Interviewer: The target is the flagellar biosynthesis repressor FlbT: MALVIDLKAGERVIIGEAVVTNGAQRTTLSIEGDVPILREKDILRPEDATTPCKRLYLAVQIMYVTGKASPLHEPYFQLAREIQLAAPSTVPLILEVNRNIIAGSYYRALKAAKRLVDYEAELTGHV

The starting minibinder is: MSFAEFMREPFRGLFGEDGEEEFERLLERYFGDDEELRERFRRRRREAKRKFDAGDTEEAIAEFLADPDVMRFLRDLRRSLARNR

Folding the sequences together gives this model.
């Protein structure tokens, strides 16, 4: 089973634990295998994790790319607890992220964390 | 480059001589006479440097994840160092 992605000139993508940069022209990749893939638009850099939900997303991103919860497990659940206490309306989304982390389903956890970040933006920034 | 190197790159200049000087300048500007807060940030910087030097990038980032003041400060420090090259 292959994942097909189109990369713009110069676009970066994480494949496995490698950061891949496309060349000067648009290209199409067909990727076979069960490896983490993160498009540039989905990559959160540490310096940009400036809100609680973005910090939670960063933790899950690292779990997804590395395939393991440690050492992010404890900081993740501490962050999750703090977010729930500050904004109880986040509870359903955080529970979804939690369940997927516990199950080792880090891609699903990351997708749920993205929705949590989008929700946070609606709450705080007049999305 | 590796994912670990990519995650480490925002911190690369923070631990050298220029980074230390700018770090102390920003601590003074941001926190003034709050010695407890300034020492907290100095301790975090030392711990992060130790972990990055040992190759423990994910562990170093974990130290910062629950502390929004440190993450914001590091962003500002990076931007200041980029302008002062």
């Amino acid at each position: 089973m292959a994942l097909v992605i189109d990369l713009k000139a110069g676009e970066r993508v994480i494949i496995g634990e490698a950061v891949v940069t496309n060349g000067a022209q648009r290209t199409t990749l067909s990727i076979e295998g069960d490896v983490p893939i993160l498009r540039e638009k989905d990559i959160l850099r540490p310096e940009d994790a400036t809100t609680p939900c973005k910090r939670l997303y960063l933790a899950v991103q690292i779990m997804y790319v590395t395939g393991k919860a440690s050492p992010l497990h404890e900081p993740y659940f501490q962050l999750a607890r703090e977010i729930q206490l500050a904004a109880p309306s986040t509870v359903p989304l955080i529970l979804e992220v939690n369940r997927n982390i516990i199950a080792g389903s880090y891609y699903r956890a990351l997708k749920a964390a993205k929705r949590l970040v989008d929700y946070e933006a609606e709450l705080t920034g007049h999305v | 480059m590796s994912f670990a190197e990519f995650m480490r790159e925002p911190f690369r200049g923070l631990f050298g001589e220029d980074g230390e000087e700018e770090f102390e300048r920003l601590l003074e500007r941001y926190f003034g006479d709050d010695e407890e807060l300034r020492e907290r940030f100095r301790r975090r910087r030392r711990e992060a440097k130790r972990k990055f030097d040992a190759g423990d990038t994910e562990e170093a980032i974990a130290e910062f994840l629950a502390d929004p003041d440190v993450m914001r400060f590091l962003r500002d420090l990076r931007r200041s160092l980029a302008r002062n090259r």

Designer: All structures and outcomes here are computed predictions, untested by experiment.

Interviewer: What does F6I/E59N/L65V do to the binder?

Designer: It is predicted to diminish binding. In the starting design, F6 lies against target V19, I43 and R45, E59 against target P71, and L65 against target R55, L58 and A59. Smaller side chains may fill these sites poorly, but the mutant has no reliable pose to show it.

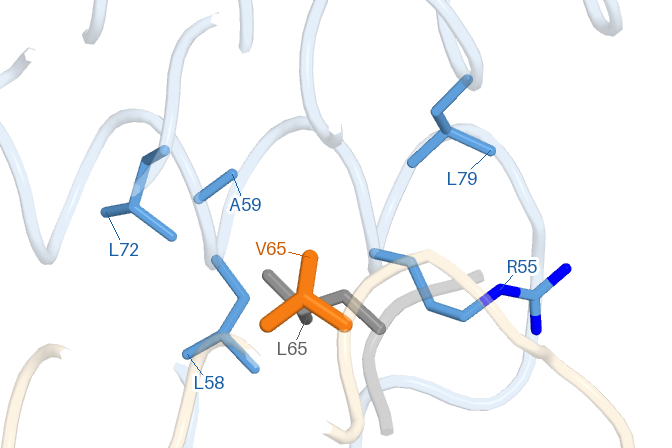
L65V, with the old side chain gray, the new one orange, and target residues including R55, L58 and A59 blue. Here and below, any dashes link polar atoms that lie close in one sampled model; a bond that most other predictions lack is treated as absent in the text.

Interviewer: What about F3L/L65F/A66V?

Designer: Predicted binding diminishes sharply, so the start remains the running best. Binder F3 normally nestles among target I14, E17, I62 and V65, while A66 only grazes target Q78 and L79. With L65 also replaced and the mutant's placement uncertain, no single change can be blamed.

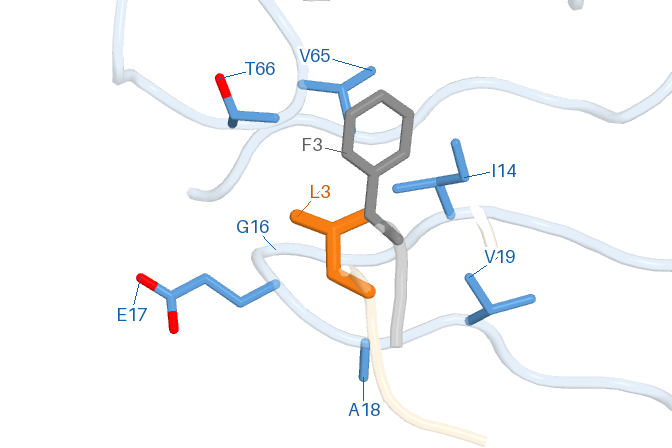
F3L, shown with target I14, E17, V19 and V65.

Interviewer: And E58A/M71W?

Designer: This pair is predicted to boost binding and becomes the running best. Binder W71 keeps methionine's contacts with target A49 and R55, adds P46 and L58, and hydrogen-bonds to the A49 backbone. Binder A58 still touches target P71 but gives up I62. Tryptophan's broad ring and NH donor plausibly help, though the alanine may contribute too.

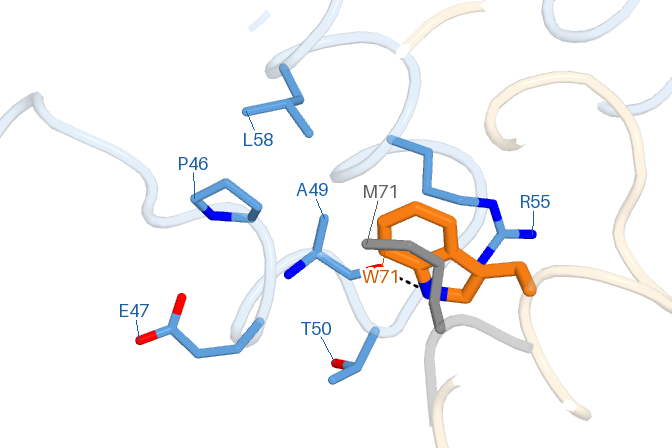
M71W amid target P46, A49, R55 and L58.

Interviewer: From there, how does A58R/E59D/I61L fare?

Designer: It is expected to diminish binding greatly. In the running best, A58 and E59 touch target P71, and I61 meets target I62. A long, charged arginine might crowd this patch, but the mutant cannot be placed with confidence.

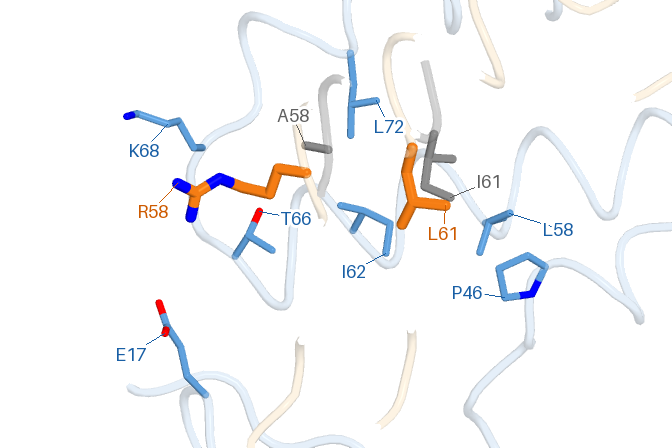
A58R and I61L with target I62, T66, K68 and L72.

Interviewer: What happens with F3W/F11V/R78F?

Designer: Modelled binding is again much diminished, with no dependable pose. Beforehand, binder F11 rests on target P46, R78 brushes target E47, and F3 is closely surrounded. Tryptophan could be too bulky or valine too short, but their effects are not separated.

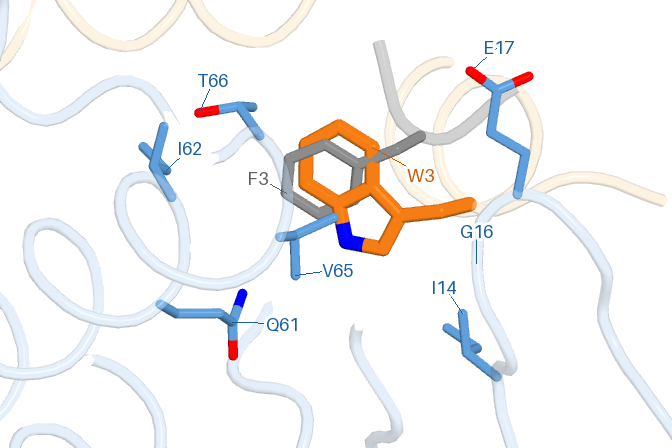
F3W among target I14, E17, I62 and V65.

Interviewer: And E59D alone?

Designer: That is enough to diminish predicted binding severely and leave the pose uncertain. Aspartate keeps the charge, but it is shorter and less suited to a helix than the glutamate that touches target P71. Reach or helix stability may therefore matter, and this change could account for the A58R/E59D/I61L result.

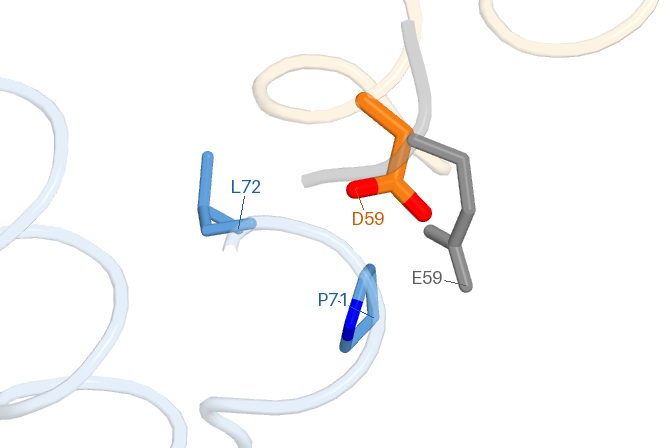
E59D laid onto the earlier design's pose, beside target P71 and L72.

Interviewer: What does W71L do?

Designer: It is predicted to diminish binding substantially. Leucine retains only target R55, losing P46, L58 and A49, hydrogen bond included. Binder A66 also leaves target P75 and Q78. Being hydrophobic is apparently not enough at position 71.

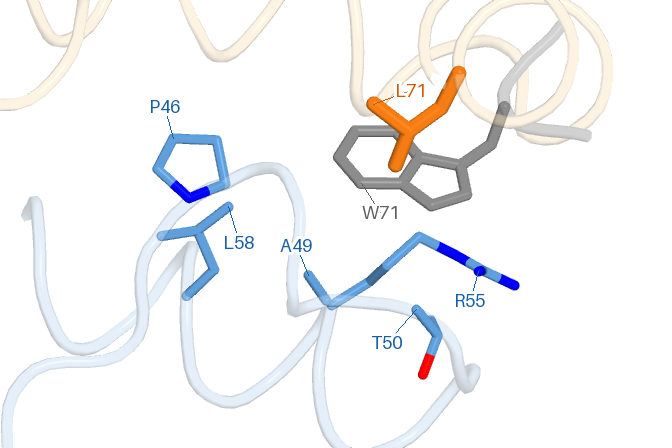
W71L with target P46, A49, R55 and L58.

Interviewer: How about F3L by itself?

Designer: Computed binding diminishes steeply, and no trustworthy pose emerges. The phenylalanine touches target I14, E17, I62, V65 and T66, bridging a strand and a helix. Leucine probably cannot cover that span as a flat ring does.

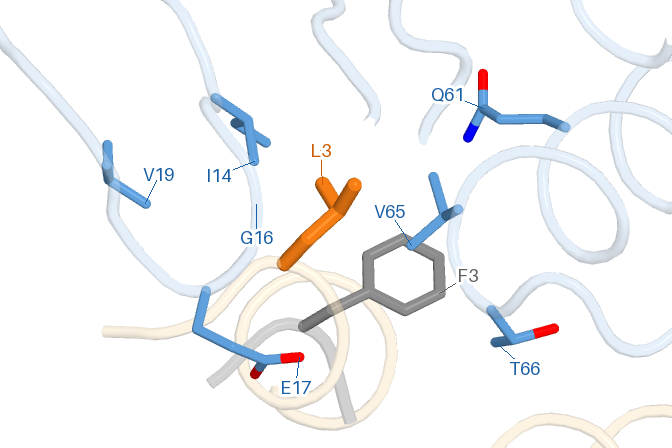
F3L alongside target I14, E17, V65 and T66.

Interviewer: And F6W?

Designer: It is predicted to boost binding and joins E58A/M71W in the running best. Binder W6 keeps target V19, I43 and R45 and extends to R12 and I14, so the larger ring likely covers more of the strand surface. Elsewhere, binder A58 and I61 gain target L72 and binder T57 gains target I62, although M1 loosens from target V19.

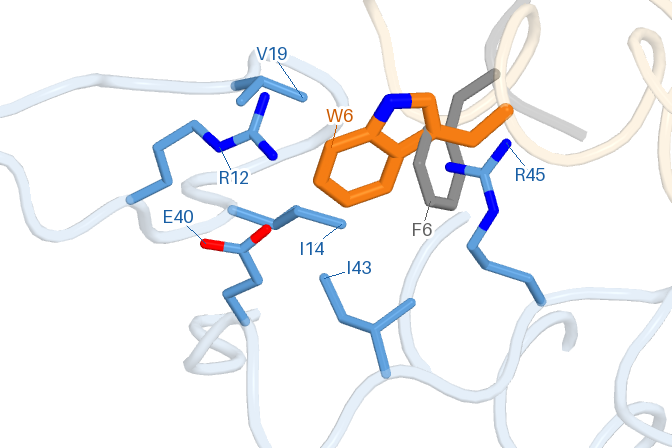
F6W with target R12, I14, V19, I43 and R45.

Interviewer: What comes of P68E?

Designer: Predicted binding is diminished. The glutamate forms a salt bridge with target R55, which proline hardly reached, but binder T57 loses target I62 and binder I61 loses target L72. The new charge pair may not repay the lost packing.

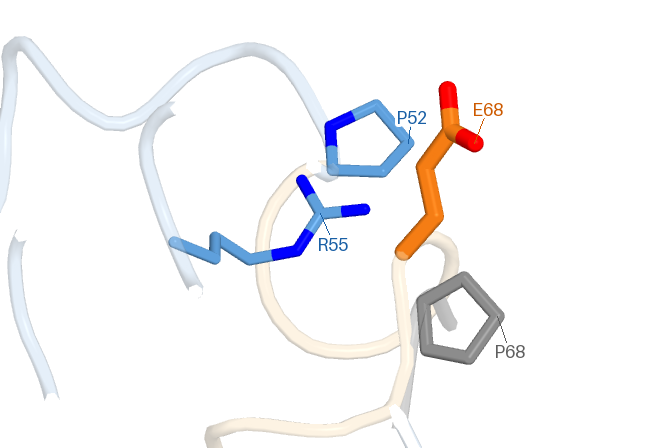
P68E beside target P52 and R55.

Interviewer: And paired, as D53E/P68E?

Designer: This too is expected to diminish binding. Binder position 53 makes no lasting target contact with either side chain. The bridge to target R55 forms again, amid mixed shifts: binder M7 regains target L58, while W6 loses target R12 and A58 loses target L72.

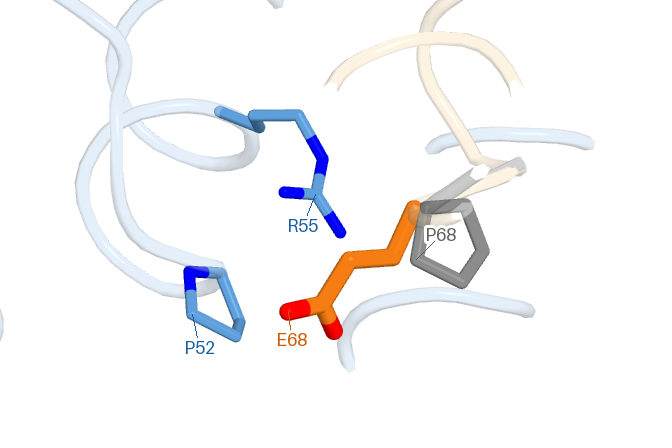
The P68E change of this pair, with target P52 and R55.

Interviewer: What about M1N/E59K/P68Y?

Designer: The prediction is for greatly diminished binding. In the running best, E59 forms a salt bridge with target K68. Lysine still touches target P71 but loses that bridge, and like charges may repel. Binder N1 skims target V19 as methionine did, and Y68 leans on target R55; either could share responsibility.

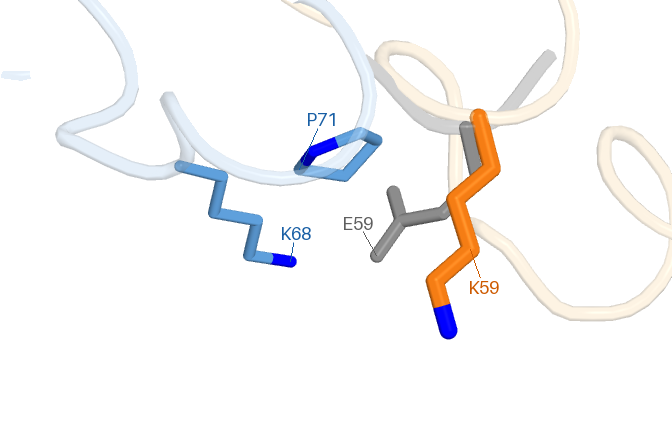
E59K near target K68 and P71.

Interviewer: How does A4V/D56G/L65F compare?

Designer: It diminishes modelled binding. Glycine removes binder D56's salt bridge to target K68, and V4 loses a faint touch on target E17. Binder F65 trades target R55, A59, P75 and L79 for P46 and L58. Both the lost charge pair and the relocated side chain are plausible causes.

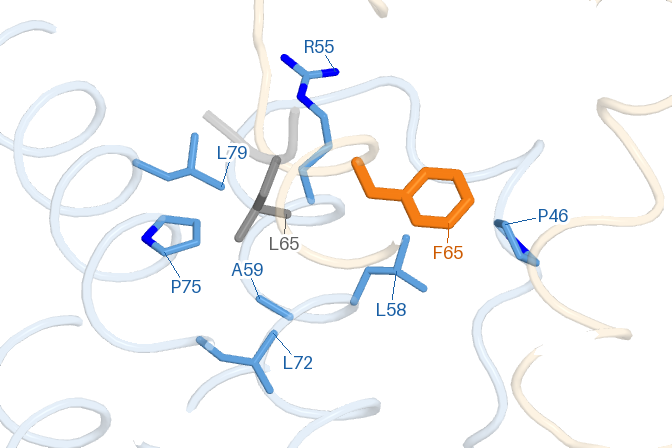
L65F among target P46, R55, L58, A59, P75 and L79.

Interviewer: And E9K/I61Y/A62L?

Designer: Binding is predicted to diminish markedly, without a credible pose. Binder I61 and A62 both sit against target L72, where larger side chains might clash. Binder E9 lies at the edge of target R45, so lysine could add repulsion.

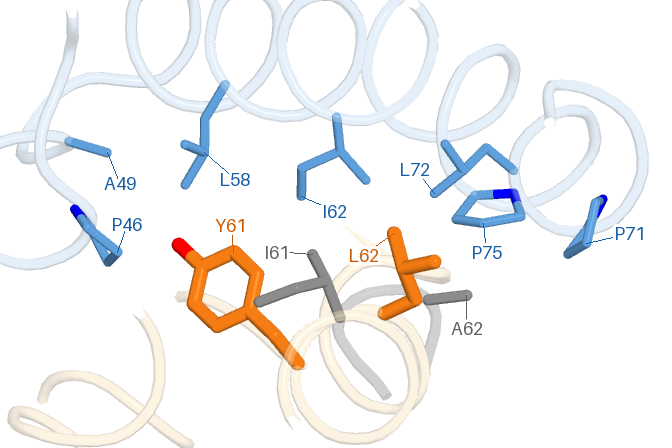
I61Y and A62L with target L58, I62, P71 and L72.

Interviewer: What is the effect of F3Y/A66L?

Designer: Predicted binding is essentially unchanged, so the running best stands. Binder Y3 keeps the backbone hydrogen bond to target E17 and adds a hydrogen bond to Q61, but loses I62. Binder L66 gains target L79, while I61 loses target L72. The gains and losses may cancel.

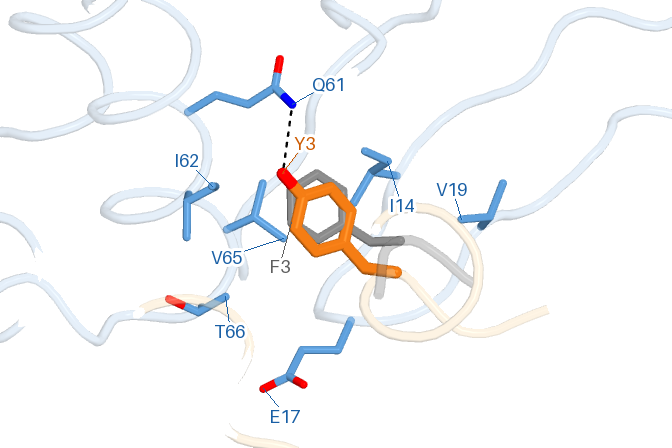
F3Y with target I14, E17, Q61 and V65.

Interviewer: And F3Y/I61A?

Designer: That combination is predicted to diminish binding. Binder Y3 again bonds to target Q61, but A61 scarcely reaches target I62 and no longer meets L72. Since tyrosine was tolerated alongside A66L, the missing isoleucine bulk is the likelier cause.

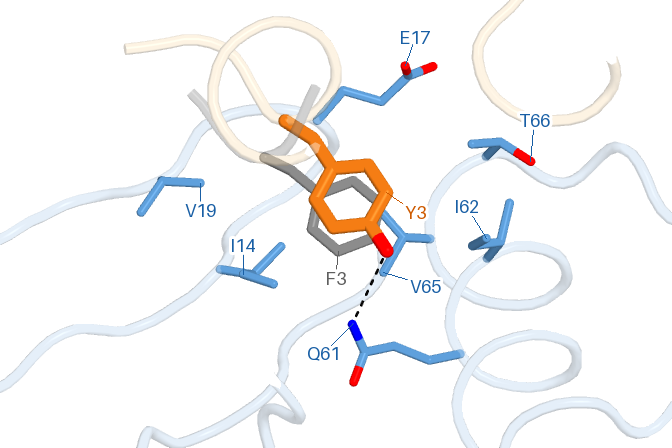
F3Y in this mutant, with target E17, Q61, I62 and T66.

Interviewer: How about M7L/I61F/P68Q?

Designer: Computed binding diminishes heavily. Binder L7 keeps target P46 and I62, Q68 settles against target R55, and F61 swaps target L72 for P46. Binder F3, W6 and P10 each lose some contact, hinting that the first helix is disturbed, though the contacts do not clearly explain so large a drop.

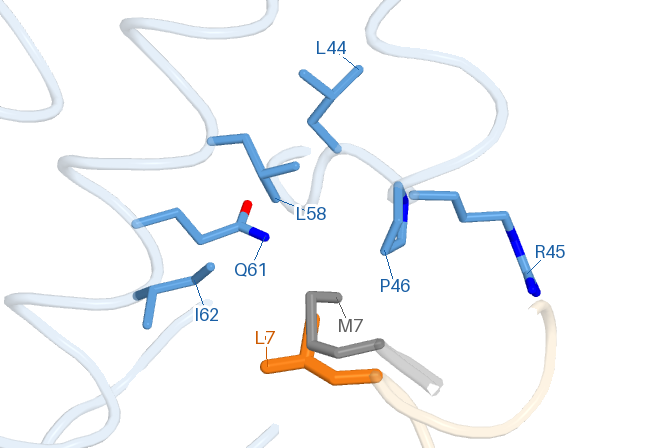
M7L near target P46, L58 and I62.

Interviewer: What does G13P/P68E/R78K give?

Designer: It is predicted to boost binding, and all three changes are kept. Binder E68 forms its salt bridge with target R55, K78 touches target E47 more lightly than arginine did, and position 13 still has no stable target contact. P68E alone was unfavorable, so its companions appear to matter, but the contacts do not show how. Proline might restrict a backbone that glycine left flexible.

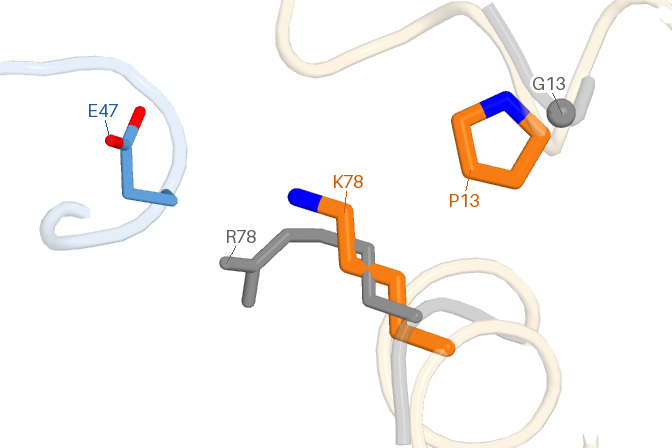
R78K and G13P, shown with target E47.

Interviewer: Which design is best overall?

Designer: The one carrying F6W/G13P/E58A/P68E/M71W/R78K, which together are predicted to boost binding greatly over the start, with a confidently modelled interface: MSFAEWMREPFRPLFGEDGEEEFERLLERYFGDDEELRERFRRRRREAKRKFDAGDTAEAIAEFLADEDVWRFLRDLKRSLARNR

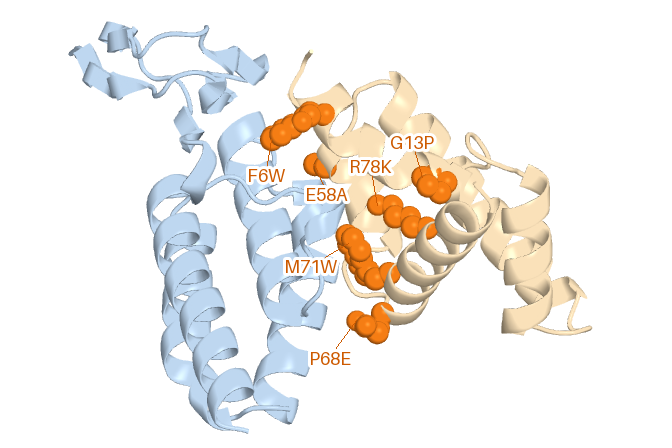
The final complex, with the target pale blue, the binder pale orange, and side chains that differ from the start as orange spheres.

Interviewer: So what does FlbT want from a binder?

Designer: The predictions favor aromatic anchors: phenylalanine at binder position 3 between target I14, I62 and V65, with tyrosine a possible substitute; tryptophan at 6 over target I14, V19, I43 and R45; and tryptophan at 71 against target R55 and L58.

Along the target's helices, they favor keeping the binder's small A58 and aliphatic I61 and L65, though that evidence comes from combined changes. Glutamate suits binder position 59, opposite target K68. Glutamate at 68 pairs with target R55 but comes out ahead only alongside G13P/R78K.

They argue against leucine at binder positions 3 and 71 and aspartate at 59. Less certainly, they also disfavor reversing the charge at 59 or resizing 61 and 65.